Designing a minibinder against an acyl-CoA thioester hydrolase

The target is an acyl-CoA thioester hydrolase from Nocardioidaceae.

Target sequence: MMYAVRALPDFAEVTQLVAAPRRRVPGELADGNGHMNVRHYLAILDDAEWTTFDAFDAGSAAAEAGTGGMFALEQLLTYRHEVLVGAEVQVHLRLLEHDGRMLHLVSYLVDHTHDRVAASMESLEAYVDHGTRRISPFPDRAVRELDRIVAAHAALDWRPELSGAIALPPRRSS

Starting binder sequence: GDIDLTIHIVRDEGGTLVITLRNGDRVVPVRVIFTDDPDIVRVETPDGTRDVPVDQLLDYLEELMRS

Predicted structure:
């Protein structure tokens, strides 16, 4: 079975979403043609998610403290446009849904040099407690921030096309 | 330029990565198995098996999609 996203959202739609800081594509990320190598799209997207999770007590600071952190269970990356060395890029994140332990989201790599969405990463992320090494409830602050952002994003008048491959596990009837 | 690549990565319970690479209509199934050396992974494709440095894995996957 092949999962795919056929269309990425427009630049104007994506830039409504929460964002990590802008950054410039340095020369060392280039392939031999002056374009950013495919592996670096993932690295930039992952760094932005990590930065965003840090704001929720679930990122770098929590990992350094040995408390816990986010772990990707499933990722689907969609590449649409080459990104040049020297381009100004930014990652925006659409938080779709969480169940208190796992988060379904899409990260978008925006190319501000060409005003377009160059790539996306749809993912299922889980919070892992480092002491138990098990998927565990998000920290309380994370739950509050995720609830707020998911609601804000759900209120937008557009919806992303999703791959169909990734979903939160079924919840028990309660 | 325009590109049409998809990489789908699923981490199984044993830590093996089950990967589907798509370039347009071309699809390559891949399995990535972690070895005793934390810097080396074993990559299984329909064409065979190759040991690859972890930090070169995504470059190798891109090569598989383009060849």
């Amino acid at each position: 079975m092949m999962y795919a996203v056929r269309a990425l959202p427009d630049f104007a739609e994506v830039t409504q979403l929460v964002a990590a800081p802008r950054r410039r594509v340095p020369g060392e990320l280039a392939d031999g043609n002056g374009h950013m190598n495919v592996r670096h799209y993932l690295a930039i997207l992952d760094d932005a998610e990590w930065t965003t999770f840090d704001a929720f007590d679930a990122g770098s600071a929590a990992a350094e403290a040995g408390t816990g952190g986010m772990f990707a269970l499933e990722q689907l990356l969609t590449y649409r446009h080459e990104v040049l060395v020297g381009a100004e890029v930014q990652v925006h994140l659409r938080l779709l849904e969480h169940d208190g332990r796992m988060l379904h989201l899409v990260s978008y790599l925006v190319d501000h040099t060409h005003d377009r969405v160059a790539a996306s990463m749809e993912s299922l992320e889980a919070y892992v407690d480092h002491g138990t090494r098990r998927i565990s409830p998000f920290p309380d602050r994370a739950v509050r921030e995720l609830d707020r952002i998911v609601a804000a994003h759900a209120a937008l008048d557009w919806r992303p096309e999703l791959s169909g491959a990734i979903a939160l596990p079924p919840r028990r009837s309660s | 330029g325009d590109i049409d690549l998809t990489i789908h990565i699923v981490r199984d319970e044993g830590g093996t990565l089950v990967i589907t690479l798509r370039n347009g209509d071309r699809v390559v199934p891949v399995r990535v198995i972690f070895t005793d050396d934390p810097d080396i992974v074993r990559v299984e494709t329909p064409d065979g098996t190759r040991d690859v440095p972890v930090d070169q894995l995504l470059d190798y996957l891109e090569e598989l999609m383009r060849s």

However plausible they look, the structures and binding effects described here are computed predictions, not measurements.

1. The first mutation is I7M, in the binder's first strand, where isoleucine pairs its backbone with target L77 and rests against L77 and Y79. The variant scores below the starting design, which remains the current lead. Methionine keeps the backbone hydrogen bond but loses the packing, probably because its flexible chain settles less readily here.

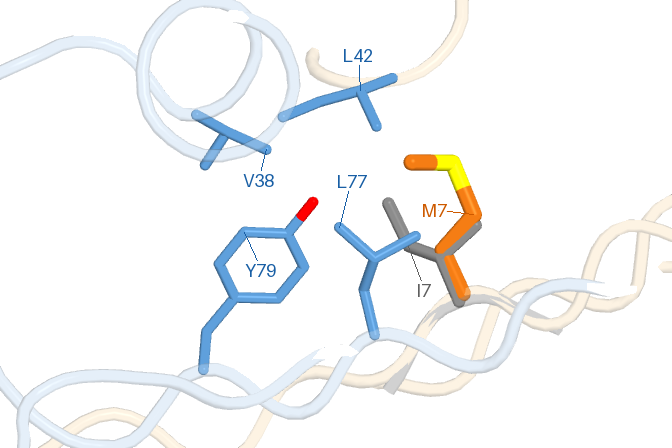
I7M, with the old side chain in gray, the new one in orange, and target V38, L42, L77 and Y79 in blue. In every panel, a dashed line is a polar contact in that particular model; the text counts only contacts that most of the models share.

2. I7W replaces the same isoleucine, beside target L77 and Y79, with a large aromatic residue. It scores below the current lead. Tryptophan preserves those contacts, and binder E62 gains a salt bridge to target R39, so the contacts do not explain the drop.

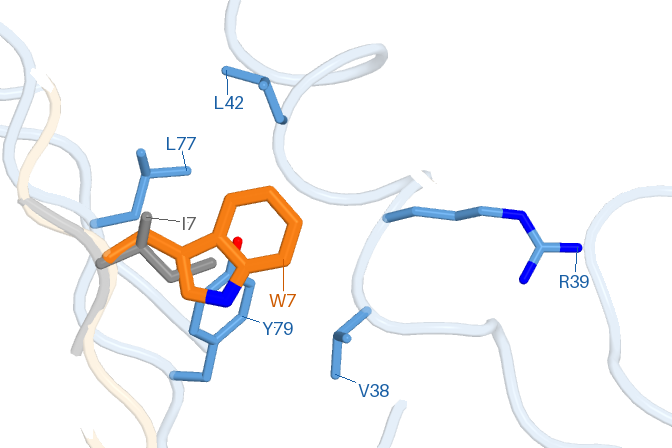
I7W with target V38, R39, L42, L77 and Y79.

3. Further along the strand, R11H replaces an arginine that touches target F71 and pairs its backbone with L73. This variant scores above the current lead and takes its place. Histidine keeps the pairing, trades F71 for contact with A72 and L73, and hydrogen-bonds to the A72 backbone, while binder T6 picks up target M2. The compact polar ring may fasten this end of the strand better than a long arginine.

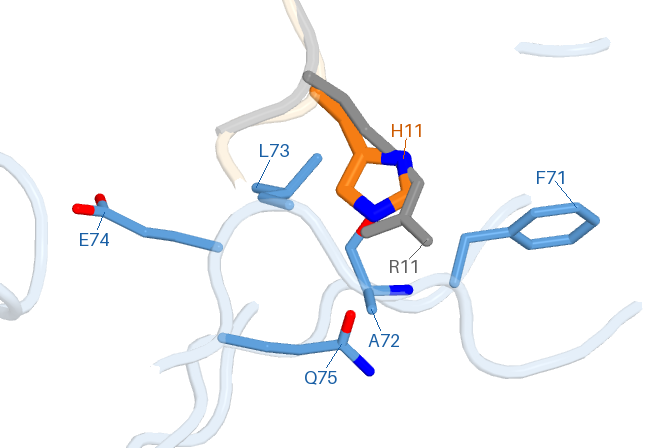
R11H alongside target residues F71 to Q75.

4. H8T, D59Q and E62Q come together. On the binder's strand, H8 hydrogen-bonds to target E74 and touches L76; on its helix, D59 forms a salt bridge with target R39 and E62 lies against V38. The result scores far below the current lead and cannot be placed reliably on the target. Losing the E74 and R39 interactions is a plausible cause, but no single mutation can be blamed.

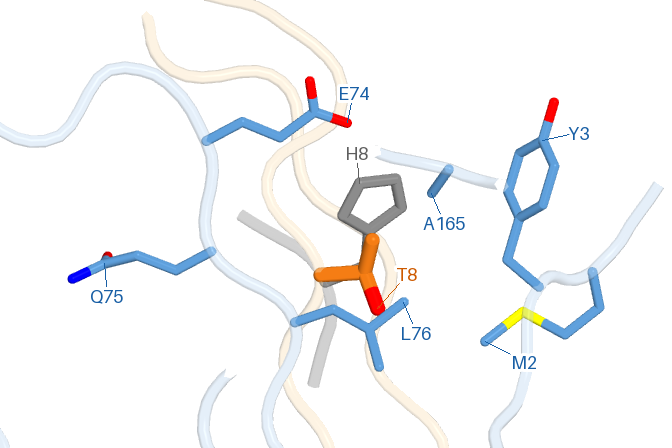
H8T laid onto the earlier design's pose, near target Y3, E74, Q75 and L76.

5. D4E lengthens an acidic residue in the binder's opening loop that forms a salt bridge with target R80. The variant scores far below the current lead, and its bound position is uncertain. Since the charge is unchanged, side-chain length or loop geometry may matter, though there are no dependable contacts to confirm this.

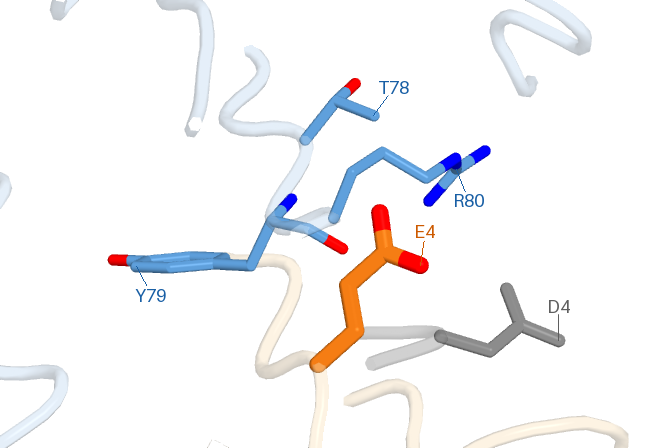
D4E superimposed on the earlier design's pose, with target T78, Y79 and R80.

6. I7M returns, now in a binder carrying H11, again replacing an isoleucine that contacts target L77 and Y79. It scores above the current lead and is carried forward. Methionine gives up Y79 but this time holds L77 through packing as well as backbone pairing; binder T6 and T20 lose touch with target M2. Only residue 11 differs from variant 1, so H11 may seat the strand in a way that suits methionine.

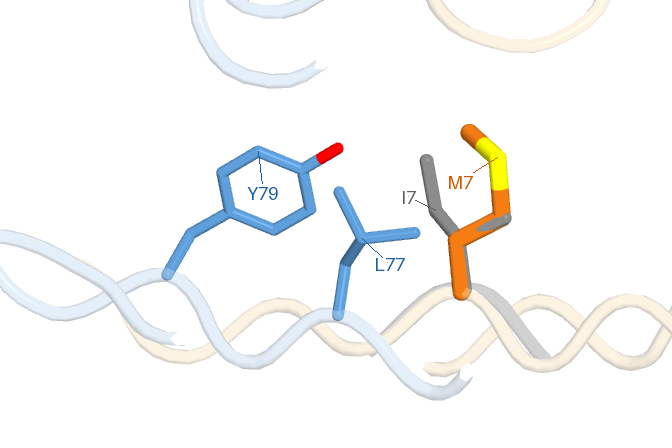
I7M beside target L77 and Y79.

7. M7Y changes the strand residue lying against target L77, while L58V and E62S shorten two helix residues. Binder L58 touches target R39 and L42, and E62 touches V38 and hydrogen-bonds to the backbone of V38 and R39. The combination scores far below the current lead, with no trustworthy model of the complex. A bulky ring on the strand, reduced reach from the helix, or both could be responsible.

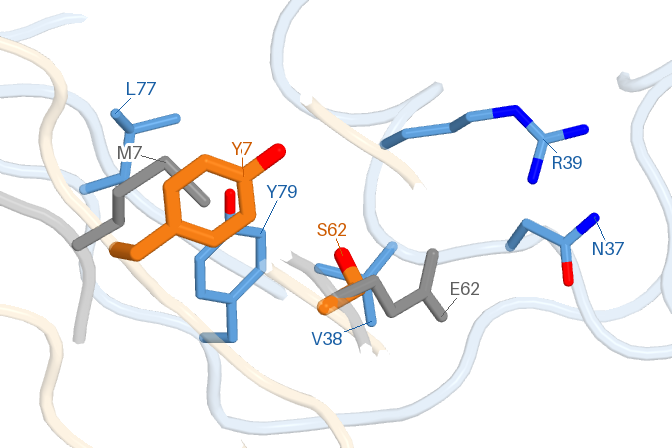
M7Y and E62S laid onto the earlier design's pose, with target N37, V38, R39, L77 and Y79.

8. Next come I3L, T6V and E13P. Binder loop residue I3 lies along target Y79 to E82 and pairs with the R80 backbone, strand residue T6 touches target L76, and loop residue E13 has no lasting contact. Scoring above the current lead, this variant replaces it. L3 and V6 keep the same partners, P13 stays off the target, and binder H11 gains a hydrogen bond to target Q75. Valine may suit nonpolar L76 better, and proline may stiffen its loop, but the contributions cannot be separated.

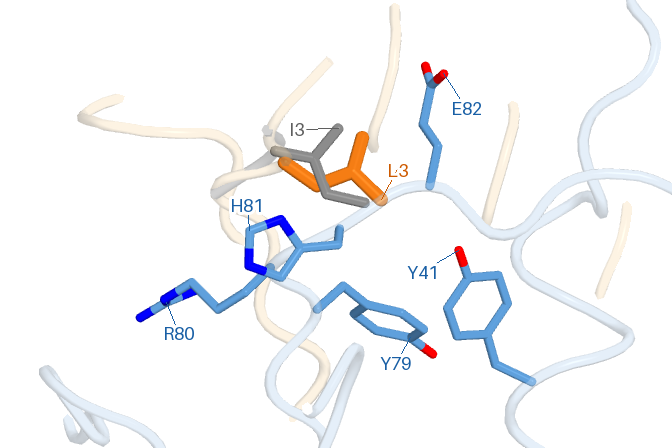
I3L with target Y41 and Y79 to E82.

9. D12Y alters the end of the binder's first strand, where aspartate makes no consistent target contact. The variant scores about level with the current lead and is not kept. Tyrosine finds no partner either, which probably explains the indifference. Elsewhere, binder E62 gains a hydrogen bond to the backbone of target R39, and binder V27 loses target M2.

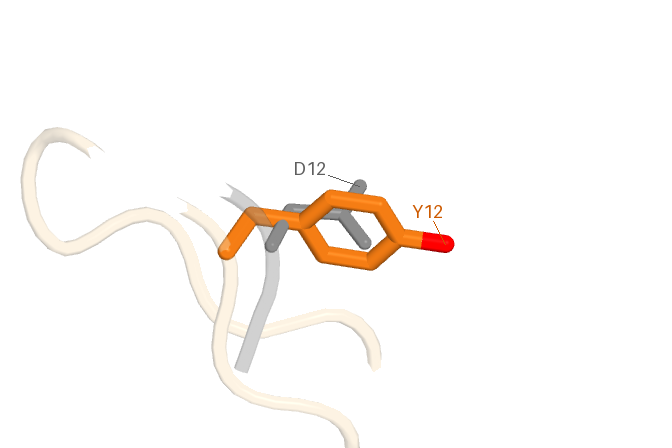
D12Y, with no target residue near enough to draw.

10. G1H and L58F are tried together with D12Y. The binder's terminal G1 only grazes target H81 and E82, D12 has no regular partner, and L58 meets target R39 and L42 from the helix. The variant scores much like the current lead, which stays. H1 brushes E82, Y12 remains free, and F58 retains only L42. New contacts from binder L5 to target V38 and from E62 to the R39 backbone may offset that loss.

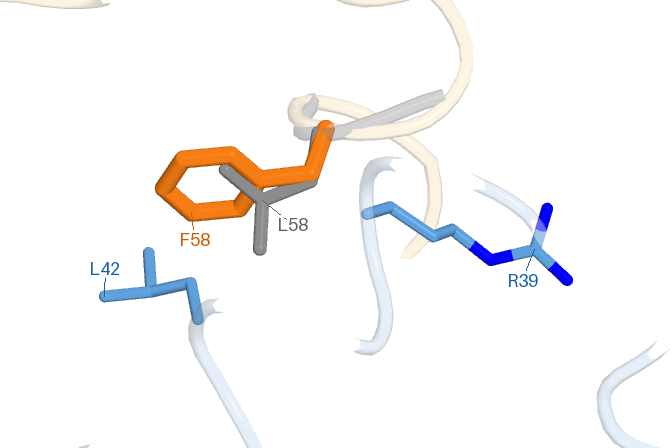
L58F next to target R39 and L42.

11. D4G removes the binder loop side chain that forms the salt bridge with target R80. This scores below the current lead. Glycine only skims target Y79, and binder M7 loses its packing against L77. Binder R22 no longer sits near the like-charged R80, but that relief apparently cannot make up for the lost contacts and a possibly looser loop. Together with D4E, this suggests that both the charge and the length of aspartate matter.

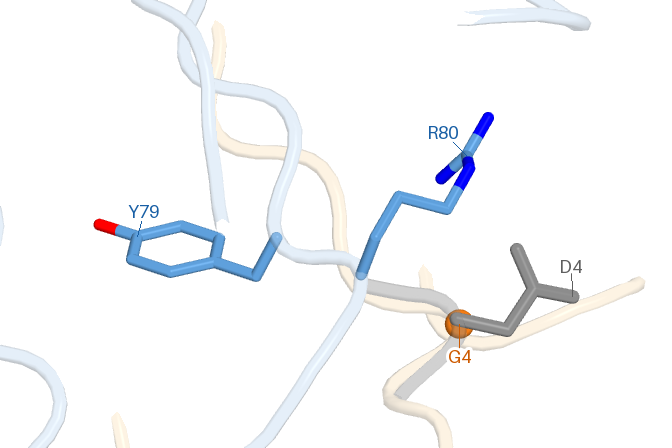
D4G near target Y79 and R80.

12. L3E and M7Q put polar side chains where the binder meets target Y79 to E82 and L77, respectively, while I9L changes a strand residue paired with the backbone of target Q75. The variant scores far below the current lead, and no reliable binding arrangement emerges. Burying polar groups against Y79 and L77 could be costly, although an effect of I9L cannot be excluded.

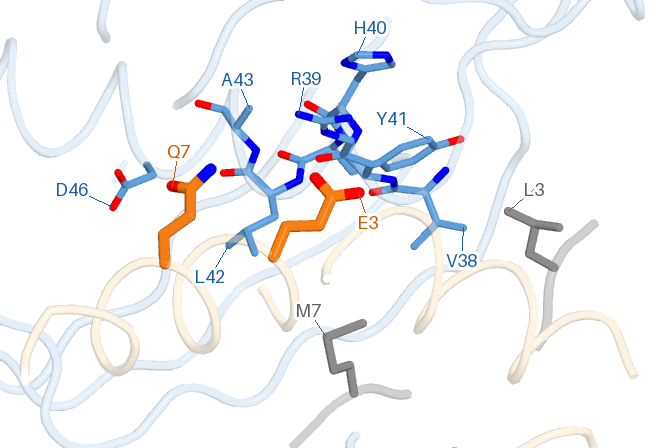
L3E and M7Q overlaid on the earlier design's pose, with target residues including V38, R39, Y41 and L42.

13. L58F now appears alone, replacing the helix leucine that rests on target R39 and L42. It scores on a par with the current lead, so leucine stays. Phenylalanine reaches the same partners, while binder E62 loses contact with target N37. This patch seems to accept either large nonpolar side chain.

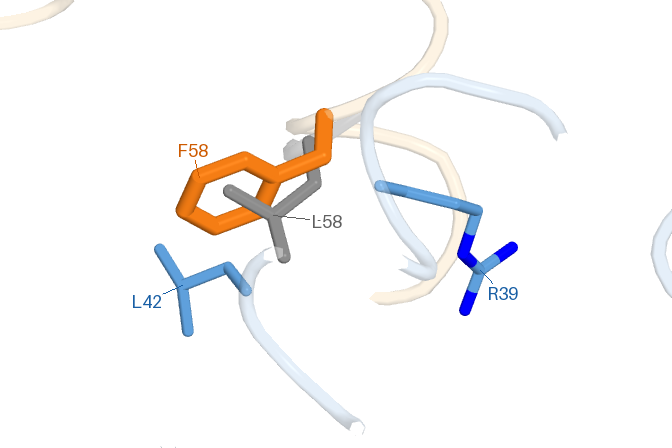
L58F with target R39 and L42.

14. M7S, L58F and M65L change the binder's strand contact with target L77, its helix contact with R39 and L42, and its helix contact with V38, in that order. Together they score far below the current lead. S7 keeps only the backbone bond, L65 has no stable contact, and F58 retains its partners. Binder E62 also loses target N37 and its hydrogen bond to V38, and binder V27 loses target M2. Because L58F alone is neutral, lost packing at position 7, 65 or both is the likelier cause.

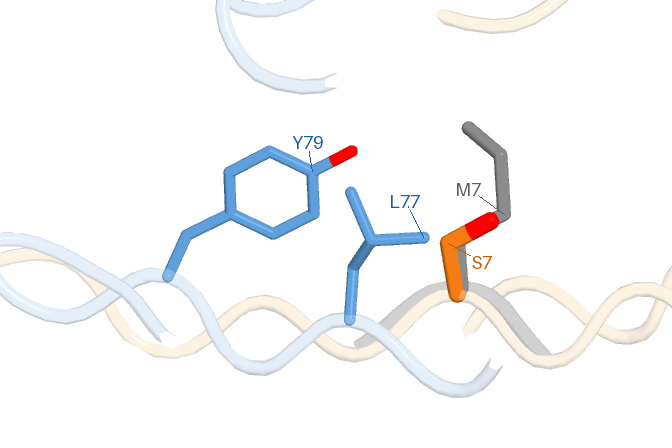
M7S beside target L77 and Y79.

15. D55E extends a binder loop residue that makes only glancing contact with target R39. The variant scores roughly even with the current lead and is set aside. Glutamate makes no persistent contact, suggesting that this position contributes little.

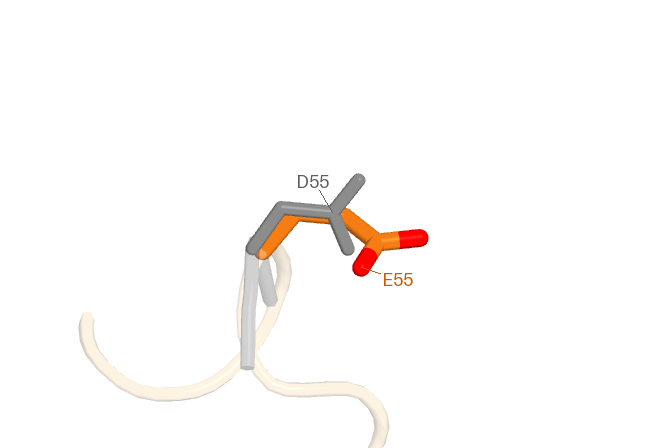
D55E, with no target residue close enough to show.

The best design is variant 8, which carries I3L, T6V, I7M, R11H and E13P. It scores far above the starting design, and its interface is predicted with confidence.

Final binder sequence: GDLDLVMHIVHDPGGTLVITLRNGDRVVPVRVIFTDDPDIVRVETPDGTRDVPVDQLLDYLEELMRS

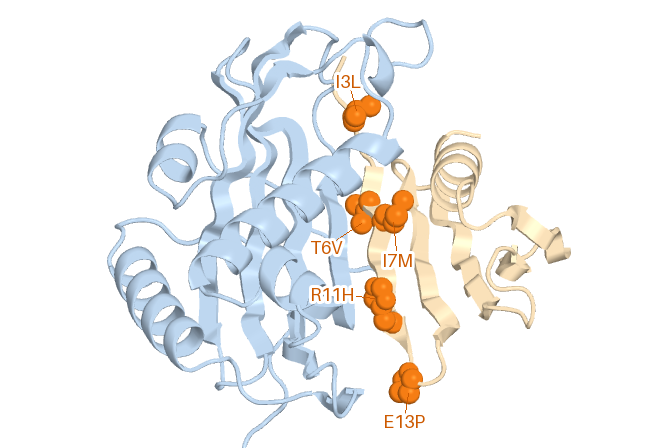
The final complex, with the target in pale blue, the binder in pale orange, and side chains that differ from the start as orange spheres.

For this target, the predictions favor a binder that pairs alongside an exposed strand, with backbone hydrogen bonds from binder positions 3, 5, 7, 9 and 11 to target R80, Y79, L77, Q75 and L73. They favor nonpolar side chains of moderate size at 3, 5, 6 and 7, covering target Y79, L76 and L77, with methionine preferred at 7 only once H11 is present. Polar residues complete this edge: aspartate at 4 for target R80, histidine at 8 for E74, and histidine at 11 for A72, L73 and Q75.

On the binder's helix, the favored arrangement has leucine or phenylalanine at 58 against target L42, aspartate at 59 opposite R39, and glutamate at 62 and methionine at 65 against V38. The preferences at 3, 6, 8, 59, 62 and 65 rest on contacts and combined mutations, and that at 5 on contacts alone, so they are less certain. The changes tried at 1, 12 and 55 make little difference. To preserve predicted binding, avoid lengthening or removing the side chain at 4, placing tryptophan at 7, or combining changes that shrink the nonpolar contact residues or make them polar.